Researcher: The starting design is a 64-residue minibinder against a cupin domain-containing protein from Gulosibacter.

Target: MFEHPSVPAIQGTTATTHHKAADLPVPRELVPSEHAPSDGCEAGVTELGEFAGCEYGIWEMSTGVMHDTEAEELFVVLEGSATVEFLEPRSASIEIAPGSVVTFAAGTKTRWTVHSERLRKVYLAP

Starting design: QTREETVRELRELVREIGASVSEREIEVVARFSDIREFRRLPSAVRQHIAFRRILRENAEALAQ

Co-folded model of the target and the binder:
Amino acid sequence: MFEHPSVPAIQGTTATTHHKAADLPVPRELVPSEHAPSDGCEAGVTELGEFAGCEYGIWEMSTGVMHDTEAEELFVVLEGSATVEFLEPRSASIEIAPGSVVTFAAGTKTRWTVHSERLRKVYLAP
Amino acid sequence: QTREETVRELRELVREIGASVSEREIEVVARFSDIREFRRLPSAVRQHIAFRRILRENAEALAQ
């Protein structure tokens, strides 16, 4: 079925898309010093779209340490390695690497230590 | 929503995310944004980066 000029786009239908997430540019910005005890840490996001009401995209962090307060999120690591410490509520830290699949509960306070030149993940957030 | 209401809400946001910013900076951001732009962002770091981007993009207003 092809679209007639006067017909609005079909709503509620997910469009077919393809993204080579490992290869897309992710512009980075300096993480404000309040969140980054070491200097020079950068992070950035390239938004890709929405799926099932959730935003998804690519997140990247440079080498370094930062702390954050997370919202609800699922992610898969594409590149790099990091330690994620859970400060509130406290739990055992995790080591993540390509192929790691992680979910965060909203309000989780974390500290990230990226060991590689960069860490890149694909994320989905409601 | 009035600018006074936006300033009040941004002051609360700034406190929650731990940002070290002046009242002048909060006023500038309130002038060029809506609190909903920040509430949709899923982490404190992302909210803080967005705040700083608005200040940078509006550096002329900040200097006045």
């Amino acid at each position: 079925m092809f679209e007639h000029p006067s017909v609005p786009a079909i709503q509620g239908t997910t469009a077919t898309t393809h993204h080579k997430a490992a290869d897309l540019p992710v512009p980075r910005e300096l993480v404000p010093s309040e969140h980054a005890p070491s200097d020079g840490c950068e992070a950035g996001v390239t938004e890709l779209g929405e799926f099932a009401g959730c935003e998804y995209g690519i997140w990247e962090m440079s080498t370094g340490v930062m702390h954050d307060t997370e919202a609800e999120e699922l992610f898969v690591v594409l590149e790099g390695s990091a330690t994620v410490e859970f400060l509130e509520p406290r739990s055992a830290s995790i080591e993540i690497a390509p192929g790691s699949v992680v979910t965060f509960a909203a309000g989780t306070k974390t500290r990230w230590t990226v060991h590689s030149e960069r860490l890149r993940k694909v994320y989905l957030a409601p | 929503q009035t600018r006074e209401e936006t300033v009040r809400e941004l002051r609360e946001l700034v406190r929650e995310i731990g940002a070290s910013v002046s009242e002048r900076e909060i006023e500038v951001v309130a002038r060029f944004s809506d609190i909903r732009e920040f509430r949709r962002l899923p982490s404190a770091v992302r909210q803080h980066i967005a705040f700083r981007r608005i200040l940078r993009e509006n550096a002329e207003a900040l200097a006045q």

How does it sit?

Modeller: Its fourth helix and the preceding loop make most of the contact. Binder Val45 rests against target Val31, His35, Met66 and Asp68, while binder arginines pair with target Glu29 and Glu34. All structures and outcomes here are predicted, not measured. Each variant mutates the reference, the best binder so far.

Researcher: Does V45N with I49K raise, lower or preserve binding? Val45 occupies that patch, and Ile49 touches target Glu29.

Modeller: It lowers predicted binding sharply, leaving no reliable pose. Losing nonpolar contact is a plausible cause, at either position.

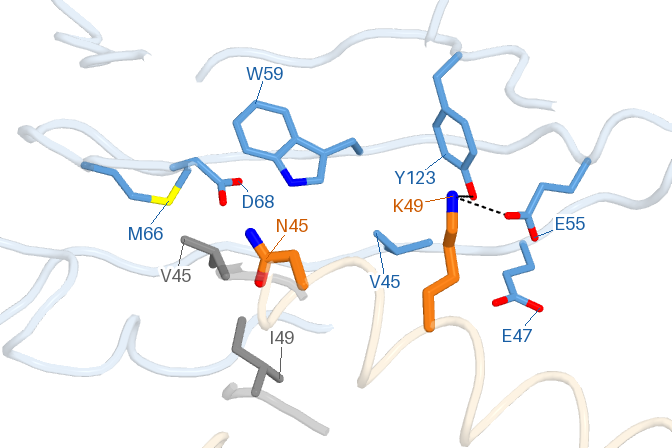
V45N and I49K, with old side chains gray, new ones orange, and target residues including Trp59, Met66 and Asp68 blue. Here and below, any dashes link polar atoms that lie close in one sampled model; the discussion ignores those that don't recur across predictions.

Researcher: I only have budget for improvements. Does R53A, removing a salt bridge to target Glu29, qualify?

Modeller: It doesn't; predicted binding drops steeply. No dependable pose emerges, suggesting that this arginine helps hold the starting design in place.

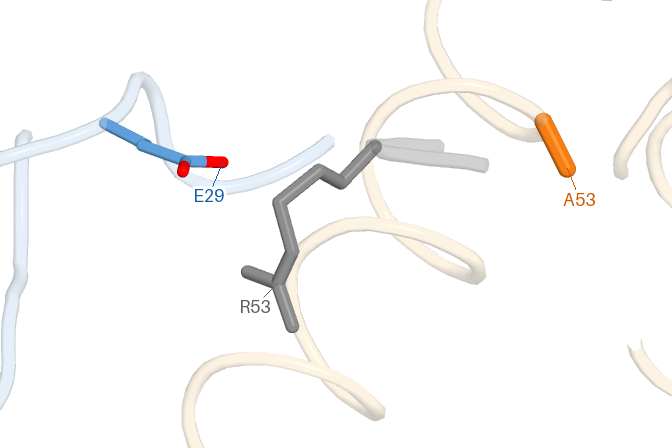
R53A, laid onto the earlier design's pose, beside target Glu29.

Researcher: Binder Arg56 also pairs with target Glu29. How does R56K change affinity?

Modeller: It probably leaves it unchanged. The modelled lysine makes no lasting contact, so this bridge seems dispensable here.

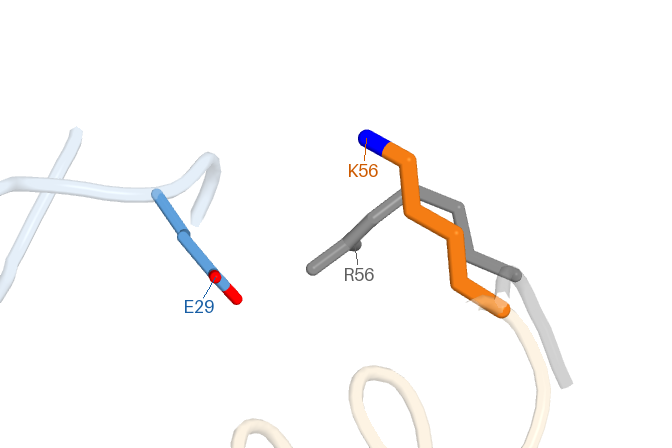
R56K beside target Glu29.

Researcher: S43Y with A44Q: keep or toss? Ser43 hydrogen-bonds to target Asp68, and Ala44's backbone to target Asp68 and Thr69.

Modeller: Toss; predicted binding worsens. The placement becomes uncertain, perhaps because larger side chains obstruct this close backbone approach.

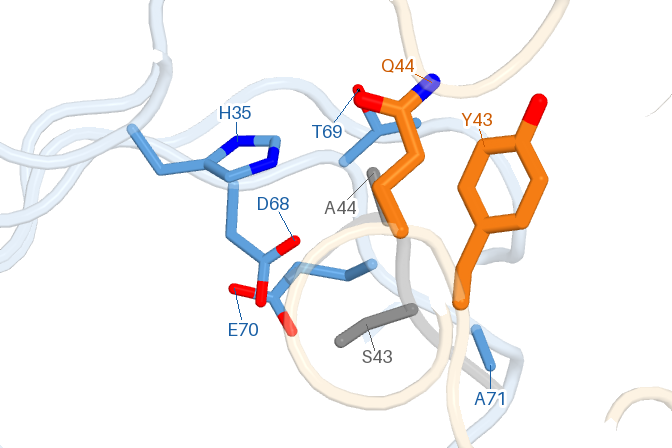
S43Y and A44Q near target Asp68, Thr69 and Glu70.

Researcher: Does binding survive R46W with H48R intact? Arg46 touches target Val45; His48 touches target Pro32 and Glu34 and hydrogen-bonds to His35.

Modeller: No, it is predicted to weaken greatly, with no trustworthy pose. Tryptophan's bulk or the loss of histidine's fit could be responsible.

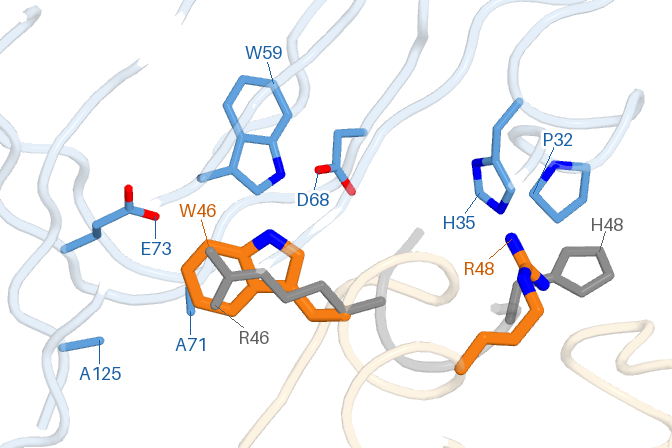
R46W and H48R near target Pro32, His35 and Trp59.

Researcher: Does I49M, changing the isoleucine against target Glu29, raise, lower or preserve binding?

Modeller: It raises predicted binding and becomes the reference. Methionine retains that contact and adds target Pro32 and Ala43, probably because its flexible chain reaches farther. Binder Pro42 also gains target Ala125.

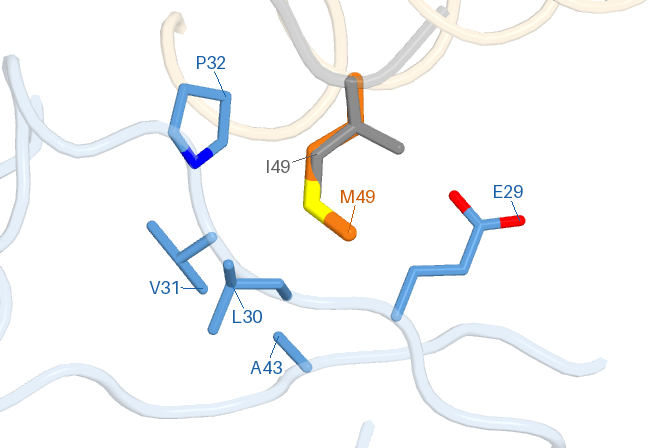
I49M among target Glu29, Pro32 and Ala43.

Researcher: Does V21I with R46I qualify for my budget? Val21 has no stable target contact; Arg46 touches target Val45 and now pairs with Glu55.

Modeller: It qualifies; predicted binding goes up, and both mutations carry forward. Ile46 lies against target Gly44, Val45 and Trp59, while Ile21 stays out of steady contact. Binder Leu41 and Pro42 gain packing on target Glu47 and Val45, though some nearby contacts disappear. A better hydrophobic match at 46 is the likely reason, but neither mutation is tested alone.

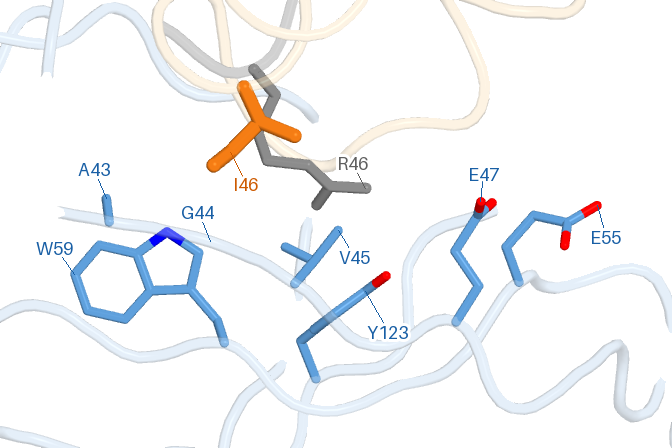
R46I near target Gly44, Val45 and Trp59.

Researcher: How does S20V with V45E change affinity? Ser20's backbone bonds to target Glu34, and binder Val45 still sits by target Met66 and Asp68.

Modeller: It probably lowers it greatly. Modelled Val20 keeps the backbone bond. Glu45 hydrogen-bonds to target Trp59 but loses Val31 and approaches Asp68, where like charges presumably repel.

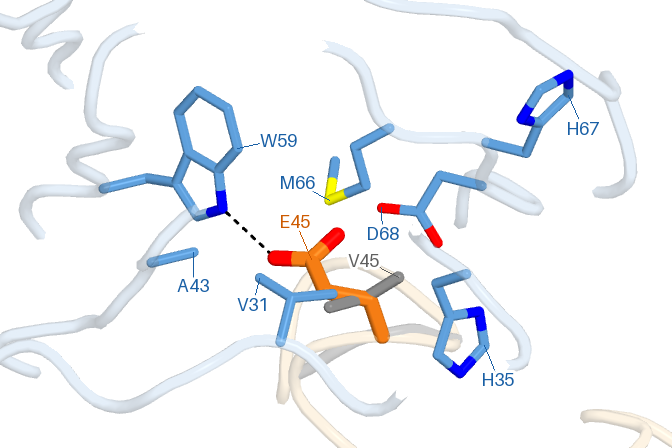
V45E near target Trp59, Met66 and Asp68.

Researcher: S20N with R40E: keep or toss? Ser20 has that backbone bond; Arg40 pairs with target Glu47 and touches Glu55.

Modeller: Either. Predicted binding is about the same, so the reference stays. Asn20 keeps the bond, while Glu40 sits near both target glutamates. The contacts don't explain why that charge is tolerated.

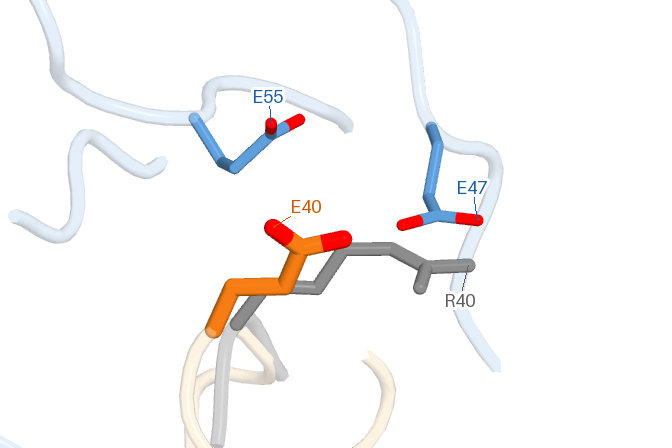
R40E beside target Glu47 and Glu55.

Researcher: Does binding survive A19R with M49F intact? Ala19 grazes target Glu34; Met49 touches target Glu29, Pro32 and Ala43.

Modeller: No, predicted binding weakens. Arg19's backbone bonds to target Glu34, and Phe49 adds target Leu30 and Val31. Other contacts appear too, but binder His48 loses its hydrogen bond to target His35, which may outweigh the gains.

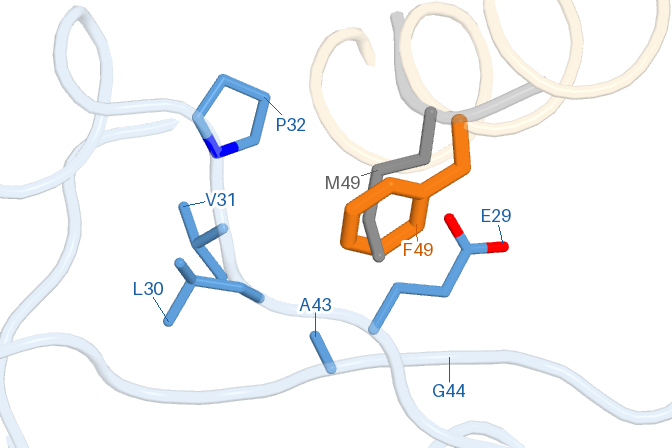
M49F near target Glu29, Leu30, Val31 and Pro32.

Researcher: Does V45I with R56A raise, lower or preserve binding? The valine occupies the target's Met66 patch, and the arginine pairs with target Glu29.

Modeller: It lowers predicted binding. Ile45 keeps valine's partners, Ala56 loses the bridge, and binder Met49 leaves target Ala43. Either crowding or the lost charge could contribute.

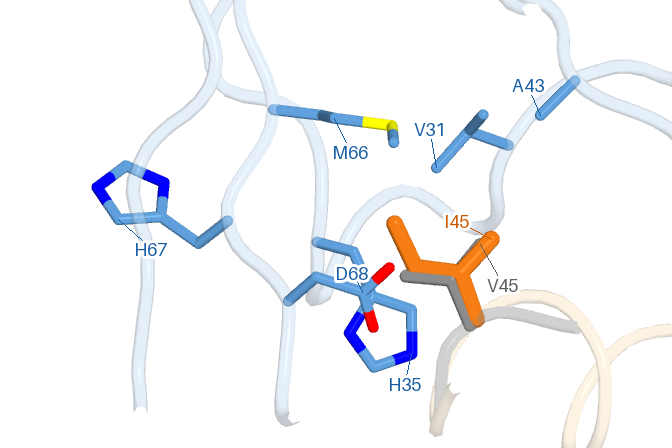
V45I among target Val31, His35, Met66 and Asp68.

Researcher: Does V45Y with M49W earn a place in my budget? It replaces that same valine and the methionine against target Glu29, Pro32 and Ala43.

Modeller: It doesn't; predicted binding goes down. The binder shifts, with Tyr45 reaching target Pro32, Ala43 and Trp59, and Trp49 moving to target Val45 and Glu47. The rings may be too bulky for the original arrangement.

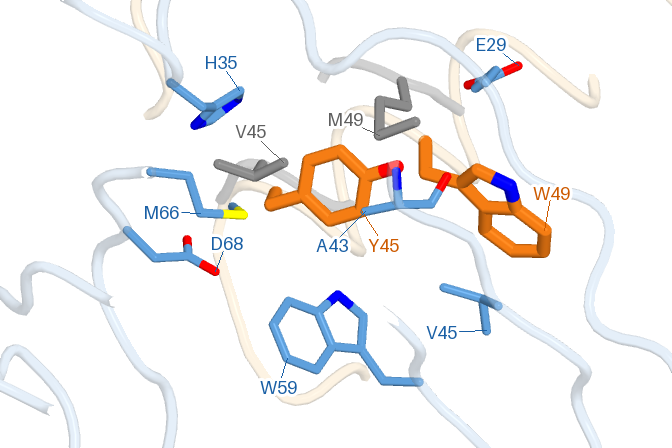
V45Y and M49W near target Ala43, Val45 and Trp59.

Researcher: How does V45E with R56N change affinity? Again, the old residues meet the target's Met66 patch and Glu29.

Modeller: It probably lowers it greatly. Modelled Glu45 again bonds to target Trp59 beside Asp68, and Asn56 has no lasting contact. Both V45E variants fare badly, which points to that charge without isolating it.

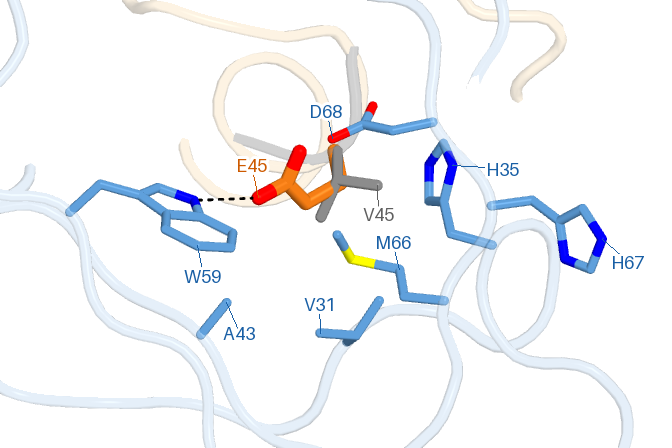
V45E among target Val31, Trp59 and Asp68.

Researcher: M49I, A50L and E60D together: keep or toss? Of these, only Met49 steadily touches the target, at Glu29, Pro32 and Ala43.

Modeller: Keep; predicted binding improves, and all three enter the reference. Ile49 touches target Glu29 and Ala43, and binder Ile46 also gains Ala43. Leu50 and Asp60 make no persistent target contact. The helix may settle better, but the contacts don't establish the cause.

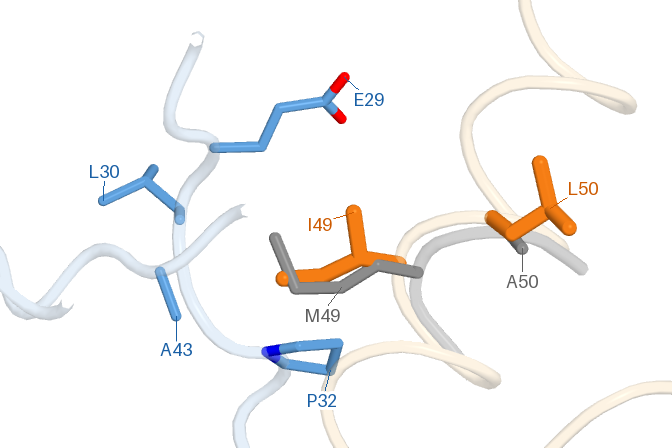
M49I and A50L near target Glu29, Pro32 and Ala43.

Researcher: Does binding survive I49W with R56K intact? Both old residues meet target Glu29, and Ile49 also touches target Ala43.

Modeller: No, predicted binding weakens severely. Trp49 hydrogen-bonds to target Glu29 but loses Ala43, and the salt bridges from binder positions 40 and 56 disappear. R56K alone is neutral in the starting design, so tryptophan is the likelier cause.

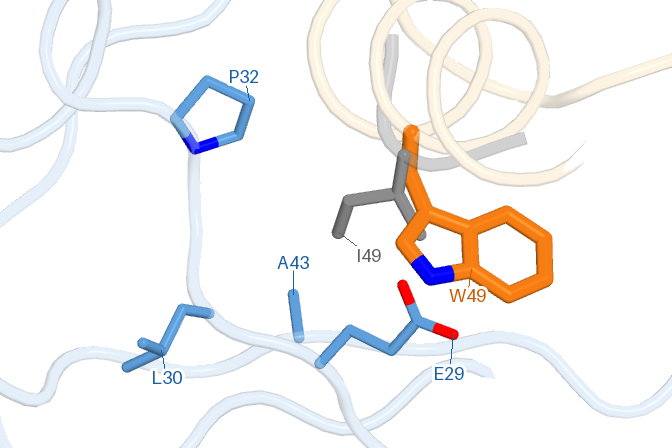
I49W near target Glu29 and Ala43.

Researcher: Does P42K raise, lower or preserve binding? Pro42 rests on target Val45 and Tyr123, with a backbone bond to Ala71.

Modeller: It lowers predicted binding sharply. Lysine trades those contacts for a salt bridge to target Glu47, and neighbouring binder residues lose packing. Proline's rigid ring probably both fits the surface and shapes the loop.

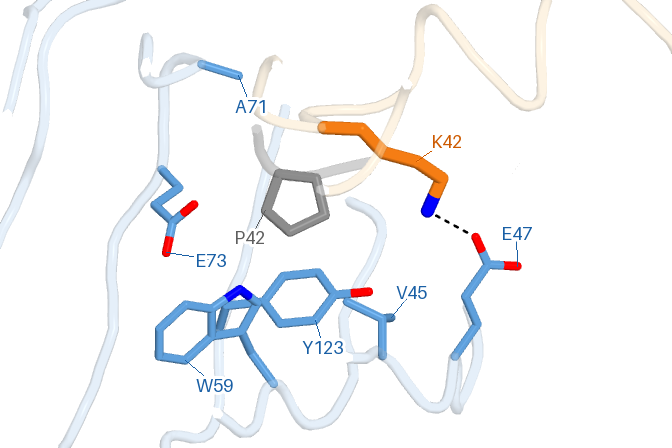
P42K near target Val45, Glu47, Ala71 and Tyr123.

Researcher: Does G18T with S20H qualify as an improvement? Gly18 brushes target Glu34, which Ser20 now hydrogen-bonds through both backbone and side chain.

Modeller: It doesn't; predicted binding goes down. Both new residues merely skim target Glu34, so the lost hydrogen bonds are a plausible cause.

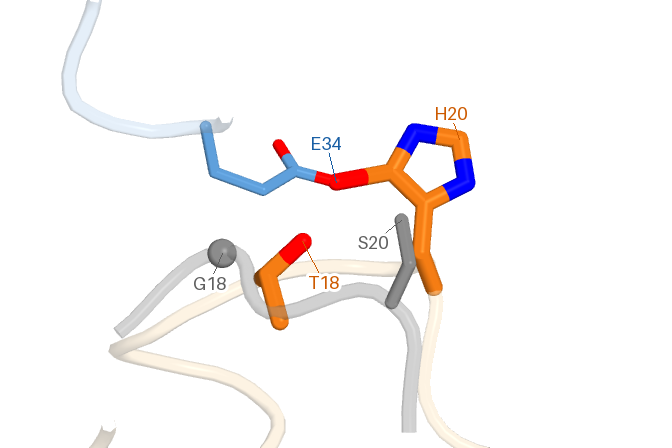
G18T and S20H beside target Glu34.

Researcher: Which design is best overall?

Modeller: The one carrying V21I, R46I, A50L and E60D, with position 49 back to isoleucine. Its predicted binding is far better than the starting design's, and its interface is modelled with confidence.

Final design: QTREETVRELRELVREIGASISEREIEVVARFSDIREFRRLPSAVIQHILFRRILRENADALAQ

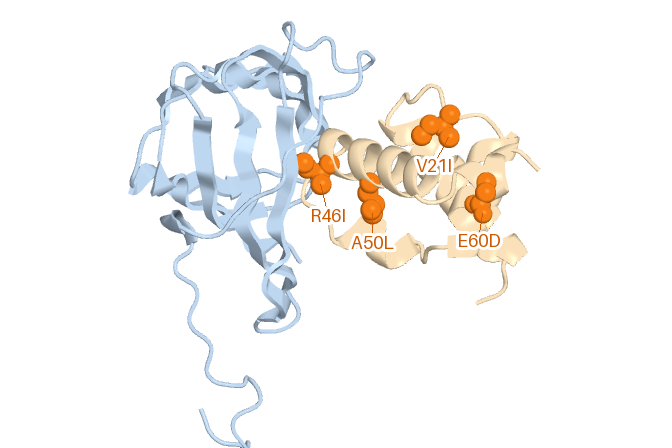
The final complex, target pale blue and binder pale orange, with side chains that differ from the start as orange spheres.

Researcher: What does this target want from a binder?

Modeller: The predictions favor a compact nonpolar centre: binder Pro42 against target Val45 and Tyr123, valine at 45 against target Val31 and Met66, isoleucine at 46 against target Trp59, and isoleucine or methionine at 49 by target Ala43.

Around it, they favor keeping hydrogen bonds from the binder's small Ser43 and Ala44 to target Asp68 and Thr69, from His48 to target His35, and from Ser20 to target Glu34. Salt bridges are less consistent. Those from binder Arg40 and Arg56 can each be lost with little predicted cost, whereas Arg53 matters in the starting design even though its bridge is absent from the final one.

They argue against replacing binder Pro42 with lysine and, on evidence from combined mutations, against negative charge at 45, aromatic rings at 45 or 49, and bulk at 43 and 44.